Scientist: The binder covers a surface made of a strand, neighbouring helices and their loops on a MaoC-like domain-containing protein from Saccharothrix.

The target sequence is: MSVPAVGDRLAVVEVETISRERLREFAVVSGDDNPVHLDDEAARRGGLDGVVTHGMLVMAHLGRLVASAGALRSFKVRFTAPTPVGSRVTCGGKVVAVEAGTARLQVTAVREDGVTVARGEAVVEVRA

The starting minibinder, of 87 residues, is: GSYEYGHVAVAVPADDNVKPEDVDSDISEEDKKKVVEAVLKLRKELVAKGYTDLMFAKSKVGNVVVVYAVNLDSPGLPVKVVDVKVQ

Structure prediction before any mutation:
Amino acid sequence: MSVPAVGDRLAVVEVETISRERLREFAVVSGDDNPVHLDDEAARRGGLDGVVTHGMLVMAHLGRLVASAGALRSFKVRFTAPTPVGSRVTCGGKVVAVEAGTARLQVTAVREDGVTVARGEAVVEVRA
Amino acid sequence: GSYEYGHVAVAVPADDNVKPEDVDSDISEEDKKKVVEAVLKLRKELVAKGYTDLMFAKSKVGNVVVVYAVNLDSPGLPVKVVDVKVQ
């Protein structure tokens, strides 16, 4: 039924608070065991205030938002700030162009304190 | 993961028709073919296990392109990562 129009907003995705246990699970399954995601001191040596969330975990939540609008054709994300463990993140976006059965989306992931941690652009195929 | 700002990750289409041109990365065409091969192999394995809503994303770390398979139904539970050496 819904036909996307330029300016339409996507339904917001609120990301559940990400725990240290979730990061350990993500590290095991993904094989990304960079200590900045697991060990506060290692993260501080890397110039961070403490353990930060894997960027790909944030991208996965943005991917869920994008996929709610249609079948993914392209998706690129730039990580713009760290997401400390325990942060609440809100994923949102809007339709910026519509052509011939596709929609171009701009999406962001924003921490509860207003800092944008990721910006993305996607193209989806909307209902045939 | 990366703690470096400005890092870019790109999703590769999640179907059997993915091509090297779909790999939006500053790497050679030969290396894009390696990424496609890794994605298709990983997709085949995961589809055989019953996964249907997958995203394949990649990120370049030094001379390695890391390919992530993520279950979009439960994004906090990634299913596999594969390293592709490039250069």
């Amino acid at each position: 039924m819904s036909v996307p129009a330029v300016g339409d907003r996507l339904a917001v995705v609120e990301v559940e608070t990400i725990s240290r246990e979730r990061l350990r699970e993500f590290a095991v399954v993904s094989g990304d065991d960079n200590p900045v995601h697991l060990d506060d001191e290692a993260a501080r040596r890397g110039g961070l205030d403490g353990v930060v969330t894997h960027g790909m975990l944030v991208m996965a939540h943005l991917g869920r938002l994008v996929a709610s609008a249609g079948a993914l054709r392209s998706f690129k994300v730039r990580f713009t700030a760290p997401t400390p463990v325990g942060s609440r993140v809100t994923c949102g976006g809007k339709v910026v162009a519509v052509e011939a059965g596709t929609a171009r989306l701009q999406v962001t992931a924003v921490r509860e304190d207003g800092v944008t941690v990721a910006r993305g652009e996607a193209v989806v195929e909307v209902r045939a | 993961g990366s703690y470096e700002y400005g890092h870019v990750a790109v999703a590769v289409p999640a179907d059997d028709n993915v091509k090297p041109e779909d790999v939006d990365s500053d790497i050679s065409e030969e290396d894009k073919k390696k990424v496609v091969e890794a994605v298709l192999k990983l997709r085949k394995e995961l589809v055989a296990k019953g996964y249907t809503d997958l995203m394949f994303a990649k990120s370049k770390v030094g001379n390695v392109v890391v390919v992530y398979a993520v279950n979009l139904d439960s994004p906090g539970l990634p299913v596999k990562v594969v390293d592709v050496k490039v250069q």

How do they meet?

Colleague: The binder's first strand pairs with target F75 to F79, while its other strands and loops lie across the helices. Every structure here, and every gain, loss or unchanged result, is a computational estimate rather than a measurement.

Scientist: What does V66K do in the binder's third strand?

Colleague: The modelled interface improves greatly. Valine has no stable partner, whereas lysine hydrogen bonds to the backbone of target S30, probably because it offers a donor on a long side chain. Binder A9 and S59 also gain contact with target M56, and binder Y68 with target F26. This candidate becomes the parent sequence, on which further swaps are made.

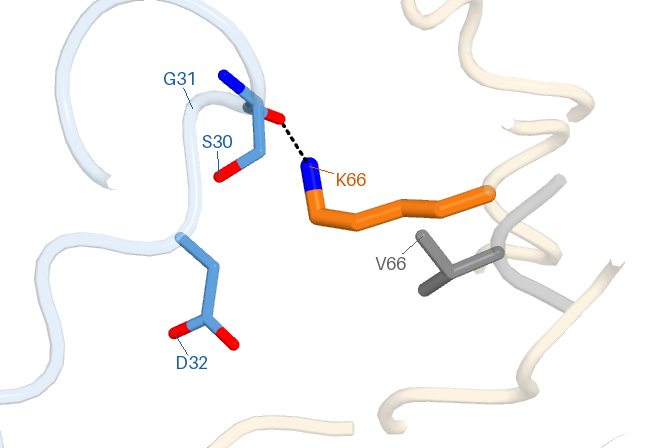
V66K near target S30, G31 and D32, with the old side chain gray, the new one orange and target residues blue. Throughout, dashed lines are the polar contacts of just the one model drawn; the text counts only contacts that most of the models share.

Scientist: And Y68V, along the same strand?

Colleague: The modelled interface deteriorates sharply, so tyrosine stays. Its ring rests against target F26, S30 and M56, while valine only grazes M56, and the hydrogen bond from binder K66 disappears. Valine seems too short to span this patch.

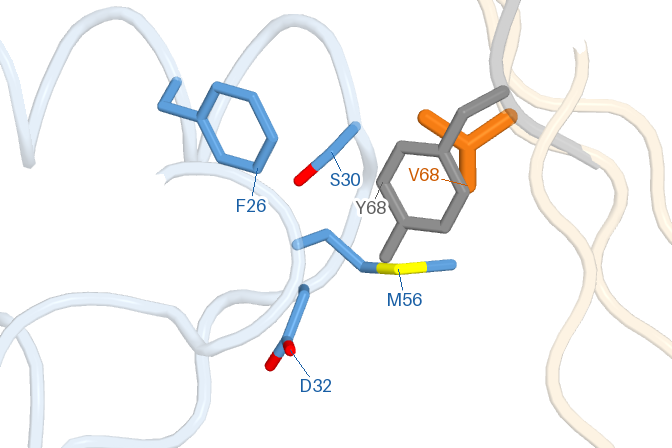
Y68V with target F26, S30, D32 and M56.

Scientist: What about K66G?

Colleague: There is a large deterioration in the modelled interface, and lysine is kept. Glycine has no side chain to reach target S30, but this candidate cannot be placed reliably, so any structural explanation is tentative.

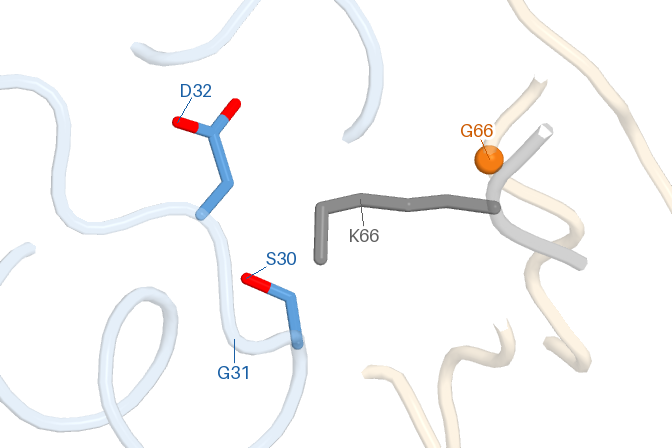
K66G beside target S30, G31 and D32.

Scientist: How does D24Q+K66N+L72F fare?

Colleague: The modelled interface deteriorates greatly, and none is retained. Glutamine at binder loop position 24 loses the salt bridge to target K76, and asparagine at 66 loses the bond to target S30. Phenylalanine at binder loop position 72 extends contact from target G63 to A60, F75 and the target's own L72. The polar losses may outweigh that packing, but the swaps' effects cannot be separated.

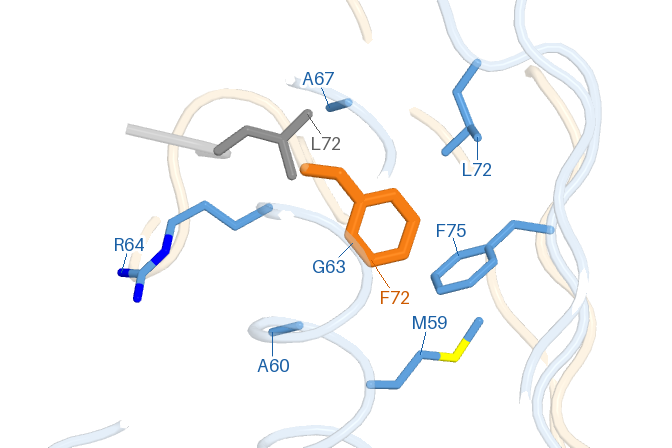
Binder L72F among target A60, G63, L72 and F75.

Scientist: What happens with V8L in the first strand?

Colleague: The modelled interface is essentially unchanged. Valine lies against target K76 and R78, while leucine only brushes those and V77. The larger side chain appears to add nothing useful, and the parent sequence keeps valine.

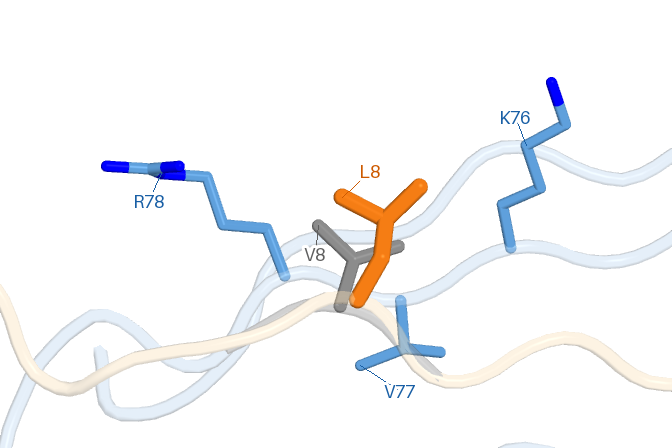
V8L opposite target K76, V77 and R78.

Scientist: And Y5P, in the loop before that strand?

Colleague: This improves the modelled interface and is carried forward. Tyrosine touches target T80 and A81, proline only T80, and binder Y68 loses target S30. However, binder S2 now settles against target G55 and hydrogen bonds to the backbones of G55 and M56. Proline restricts backbone rotation, which may hold the loop in a suitable shape.

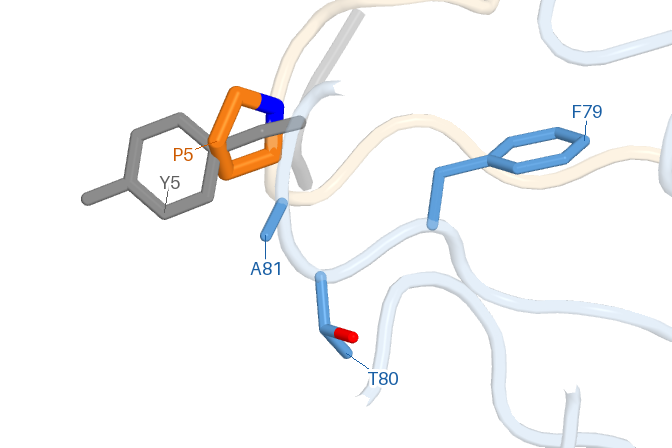
Y5P alongside target F79, T80 and A81.

Scientist: What does Y3I do in that loop?

Colleague: The modelled interface deteriorates, so tyrosine remains. It contacts target V36, H37, L48 and V52, but isoleucine reaches only the valines. Binder S2 also loses its hydrogen bonds, suggesting that the broad ring helps position its neighbour.

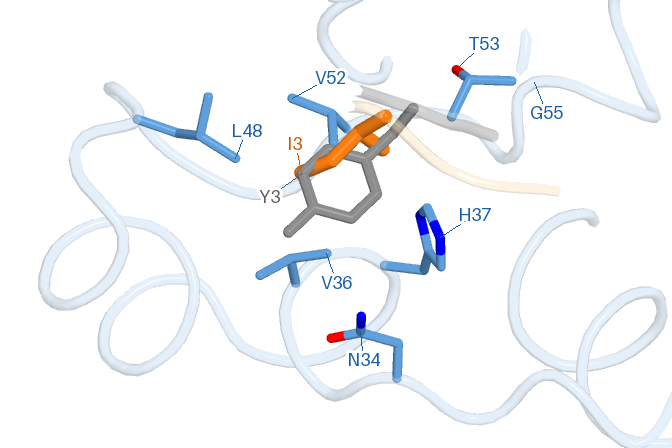
Y3I with target V36, H37, L48 and V52.

Scientist: How about V81L in the fourth strand?

Colleague: The modelled interface deteriorates severely, and valine stays. Leucine keeps the contact with target S30, adds a backbone hydrogen bond to it and touches target D32, to which binder Y68 now bonds. Meanwhile, binder S2, A9 and S59 all lose their packing against target M56. The extra bulk may shift the binder away from that methionine.

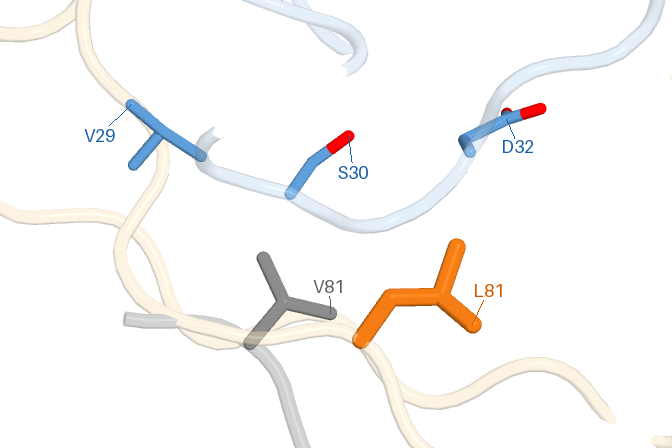
V81L near target V29, S30 and D32.

Scientist: What follows from S2D, near the binder's amino terminus?

Colleague: The modelled interface holds about level. Aspartate preserves serine's hydrogen bonds to target G55 and M56 and trades contact with F79 for H54, while the backbone of binder G6 gains a bond to target R78. Placing a negative charge near target D32 may offset any benefit. Serine is retained.

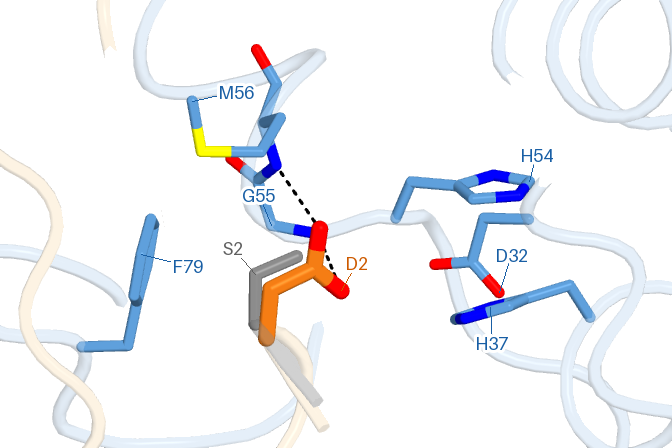
S2D with target D32, H54, G55, M56 and F79.

Scientist: And the combination A9G+S25L+S59E?

Colleague: The modelled interface improves, making this the parent sequence. Glycine in the first strand keeps the backbone bond to target V77 but gives up alanine's contacts with M56, M59 and F79. Binder loop position 25 has no lasting contact either way. Glutamate in the second strand touches target M56, as serine does, but sits near the like-charged D32. Elsewhere, binder D24 gains packing against target K76, and binder S2 loses it against M56. These contacts don't explain the gain, and no single swap can take credit.

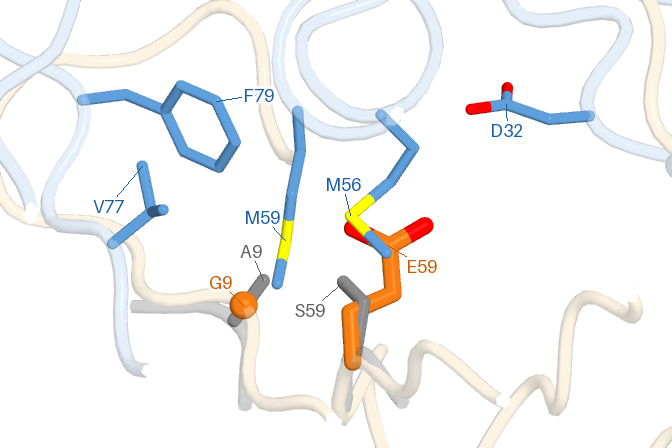
A9G+S59E with target D32, M56, M59, V77 and F79.

Scientist: What does E4D do in the opening loop?

Colleague: It leaves the modelled interface much the same. Both acidic residues merely skim target F79, so shortening the side chain probably matters little. Glutamate stays.

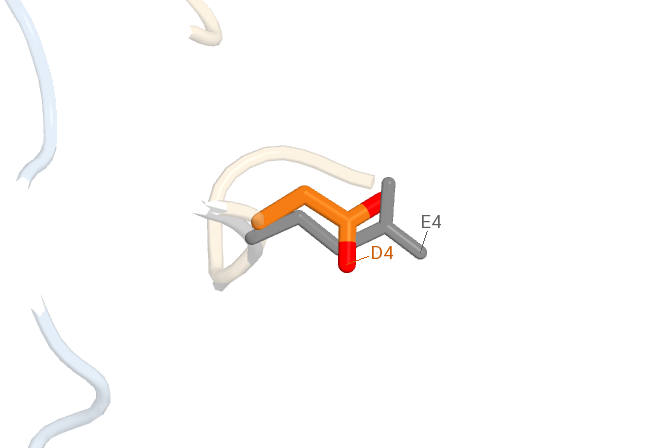
E4D, with no target residue close enough to be drawn.

Scientist: How does S2Q+Y68D+P78Y compare?

Colleague: The modelled interface deteriorates greatly, and the parent sequence stands. Glutamine touches target M56 but lacks serine's hydrogen bonds. Aspartate at 68 keeps target M56 while losing F26 and S30. Tyrosine at binder loop position 78 keeps target F26, exchanges V29 for L57 and A60, and bonds to the L57 backbone. Losing the ring at 68 is a plausible contributor, given Y68V, though this candidate doesn't isolate it.

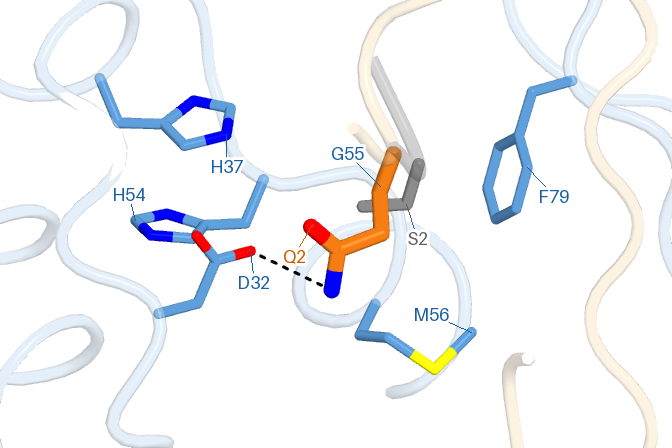
S2Q near target G55, M56 and F79.

Scientist: What about Y3F?

Colleague: The modelled interface hardly changes. Phenylalanine meets the same target residues as tyrosine: V36, H37, L48 and V52. Taken with Y3I, this suggests that the ring matters more than the hydroxyl. Tyrosine is kept.

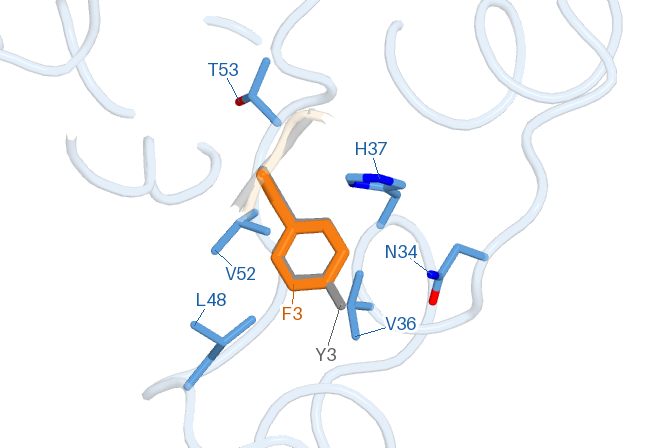
Y3F among target V36, H37, L48 and V52.

Scientist: And L72G in the binder?

Colleague: That swap makes the modelled interface deteriorate and is dropped. Leucine leans on target G63 and R64, whereas glycine has no stable contact. Binder M55 also loses target F75, binder V70 loses target A60, and binder D73 loses its backbone bond to target R64. Leucine may steady this whole region against the helix.

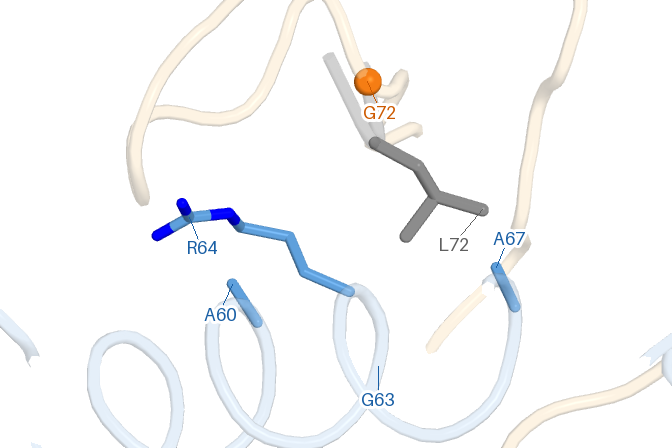
Binder L72G facing target A60, G63, R64 and A67.

Scientist: What happens with A57Y in the second strand?

Colleague: The modelled interface is about as before, so alanine remains. It touches only target M59, while tyrosine adds A60, G63, F75 and a hydrogen bond to the A60 backbone. Yet binder M55, V70 and L72 lose target F75, A60 and G63, respectively. The ring seems mostly to take over its neighbours' contacts.

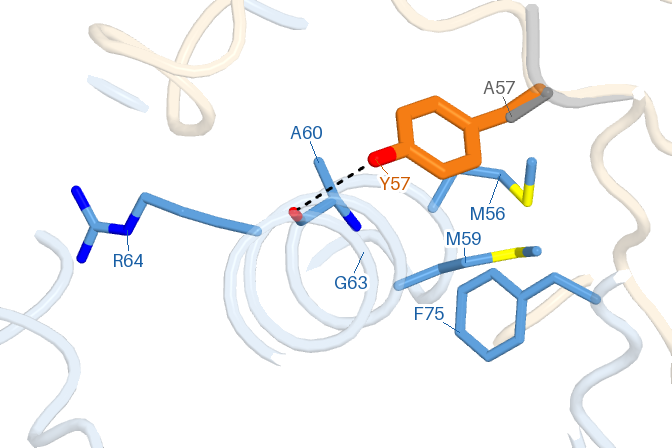
A57Y with target M59, A60, G63 and F75.

Scientist: How does A11L fare in the first strand?

Colleague: The modelled interface deteriorates steeply, and the swap is left out. Leucine keeps alanine's backbone bond and packing with target F75 and adds target M59 and L72. But binder M55, A57 and L72 lose target F75, M59 and G63, respectively. Bulk on this paired strand may wedge the surrounding surfaces apart.

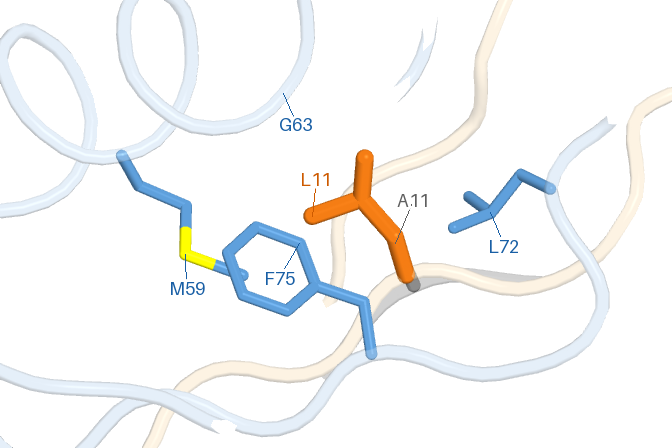
A11L among target M59, G63, L72 and F75.

Scientist: Which candidate comes out best overall?

Colleague: The one carrying Y5P+A9G+S25L+S59E+V66K, whose modelled interface is greatly improved over the start and is predicted with confidence.

Its sequence is: GSYEPGHVGVAVPADDNVKPEDVDLDISEEDKKKVVEAVLKLRKELVAKGYTDLMFAKEKVGNVVKVYAVNLDSPGLPVKVVDVKVQ

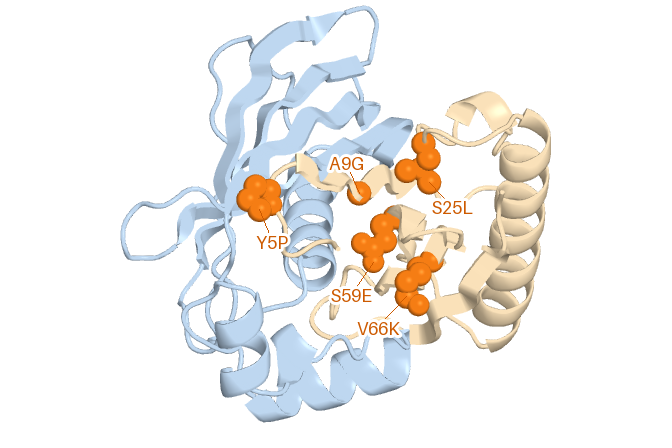
The whole final complex, with the target pale blue, the binder pale orange and side chains that differ from the start as orange spheres.

Scientist: What does this target want from a binder?

Colleague: The predictions favor a strand paired with target F75 to F79, with a small side chain at binder position 11. They favor a long hydrogen bond donor, lysine, at 66 to reach target S30, tyrosine at 68 across target F26 and M56, and leucine at 72 against the helix. In the binder's opening loop, they favor a short hydrogen bonding residue at 2, an aromatic ring at 3 and proline at 5.

Binder positions 4, 8 and 57 tolerate the swaps tried, without predicted benefit. The changes to avoid are shortening 66, removing the rings at 3 or 68, stripping the side chain from 72, and enlarging 11 or 81 to leucine, where new local contacts come with losses elsewhere.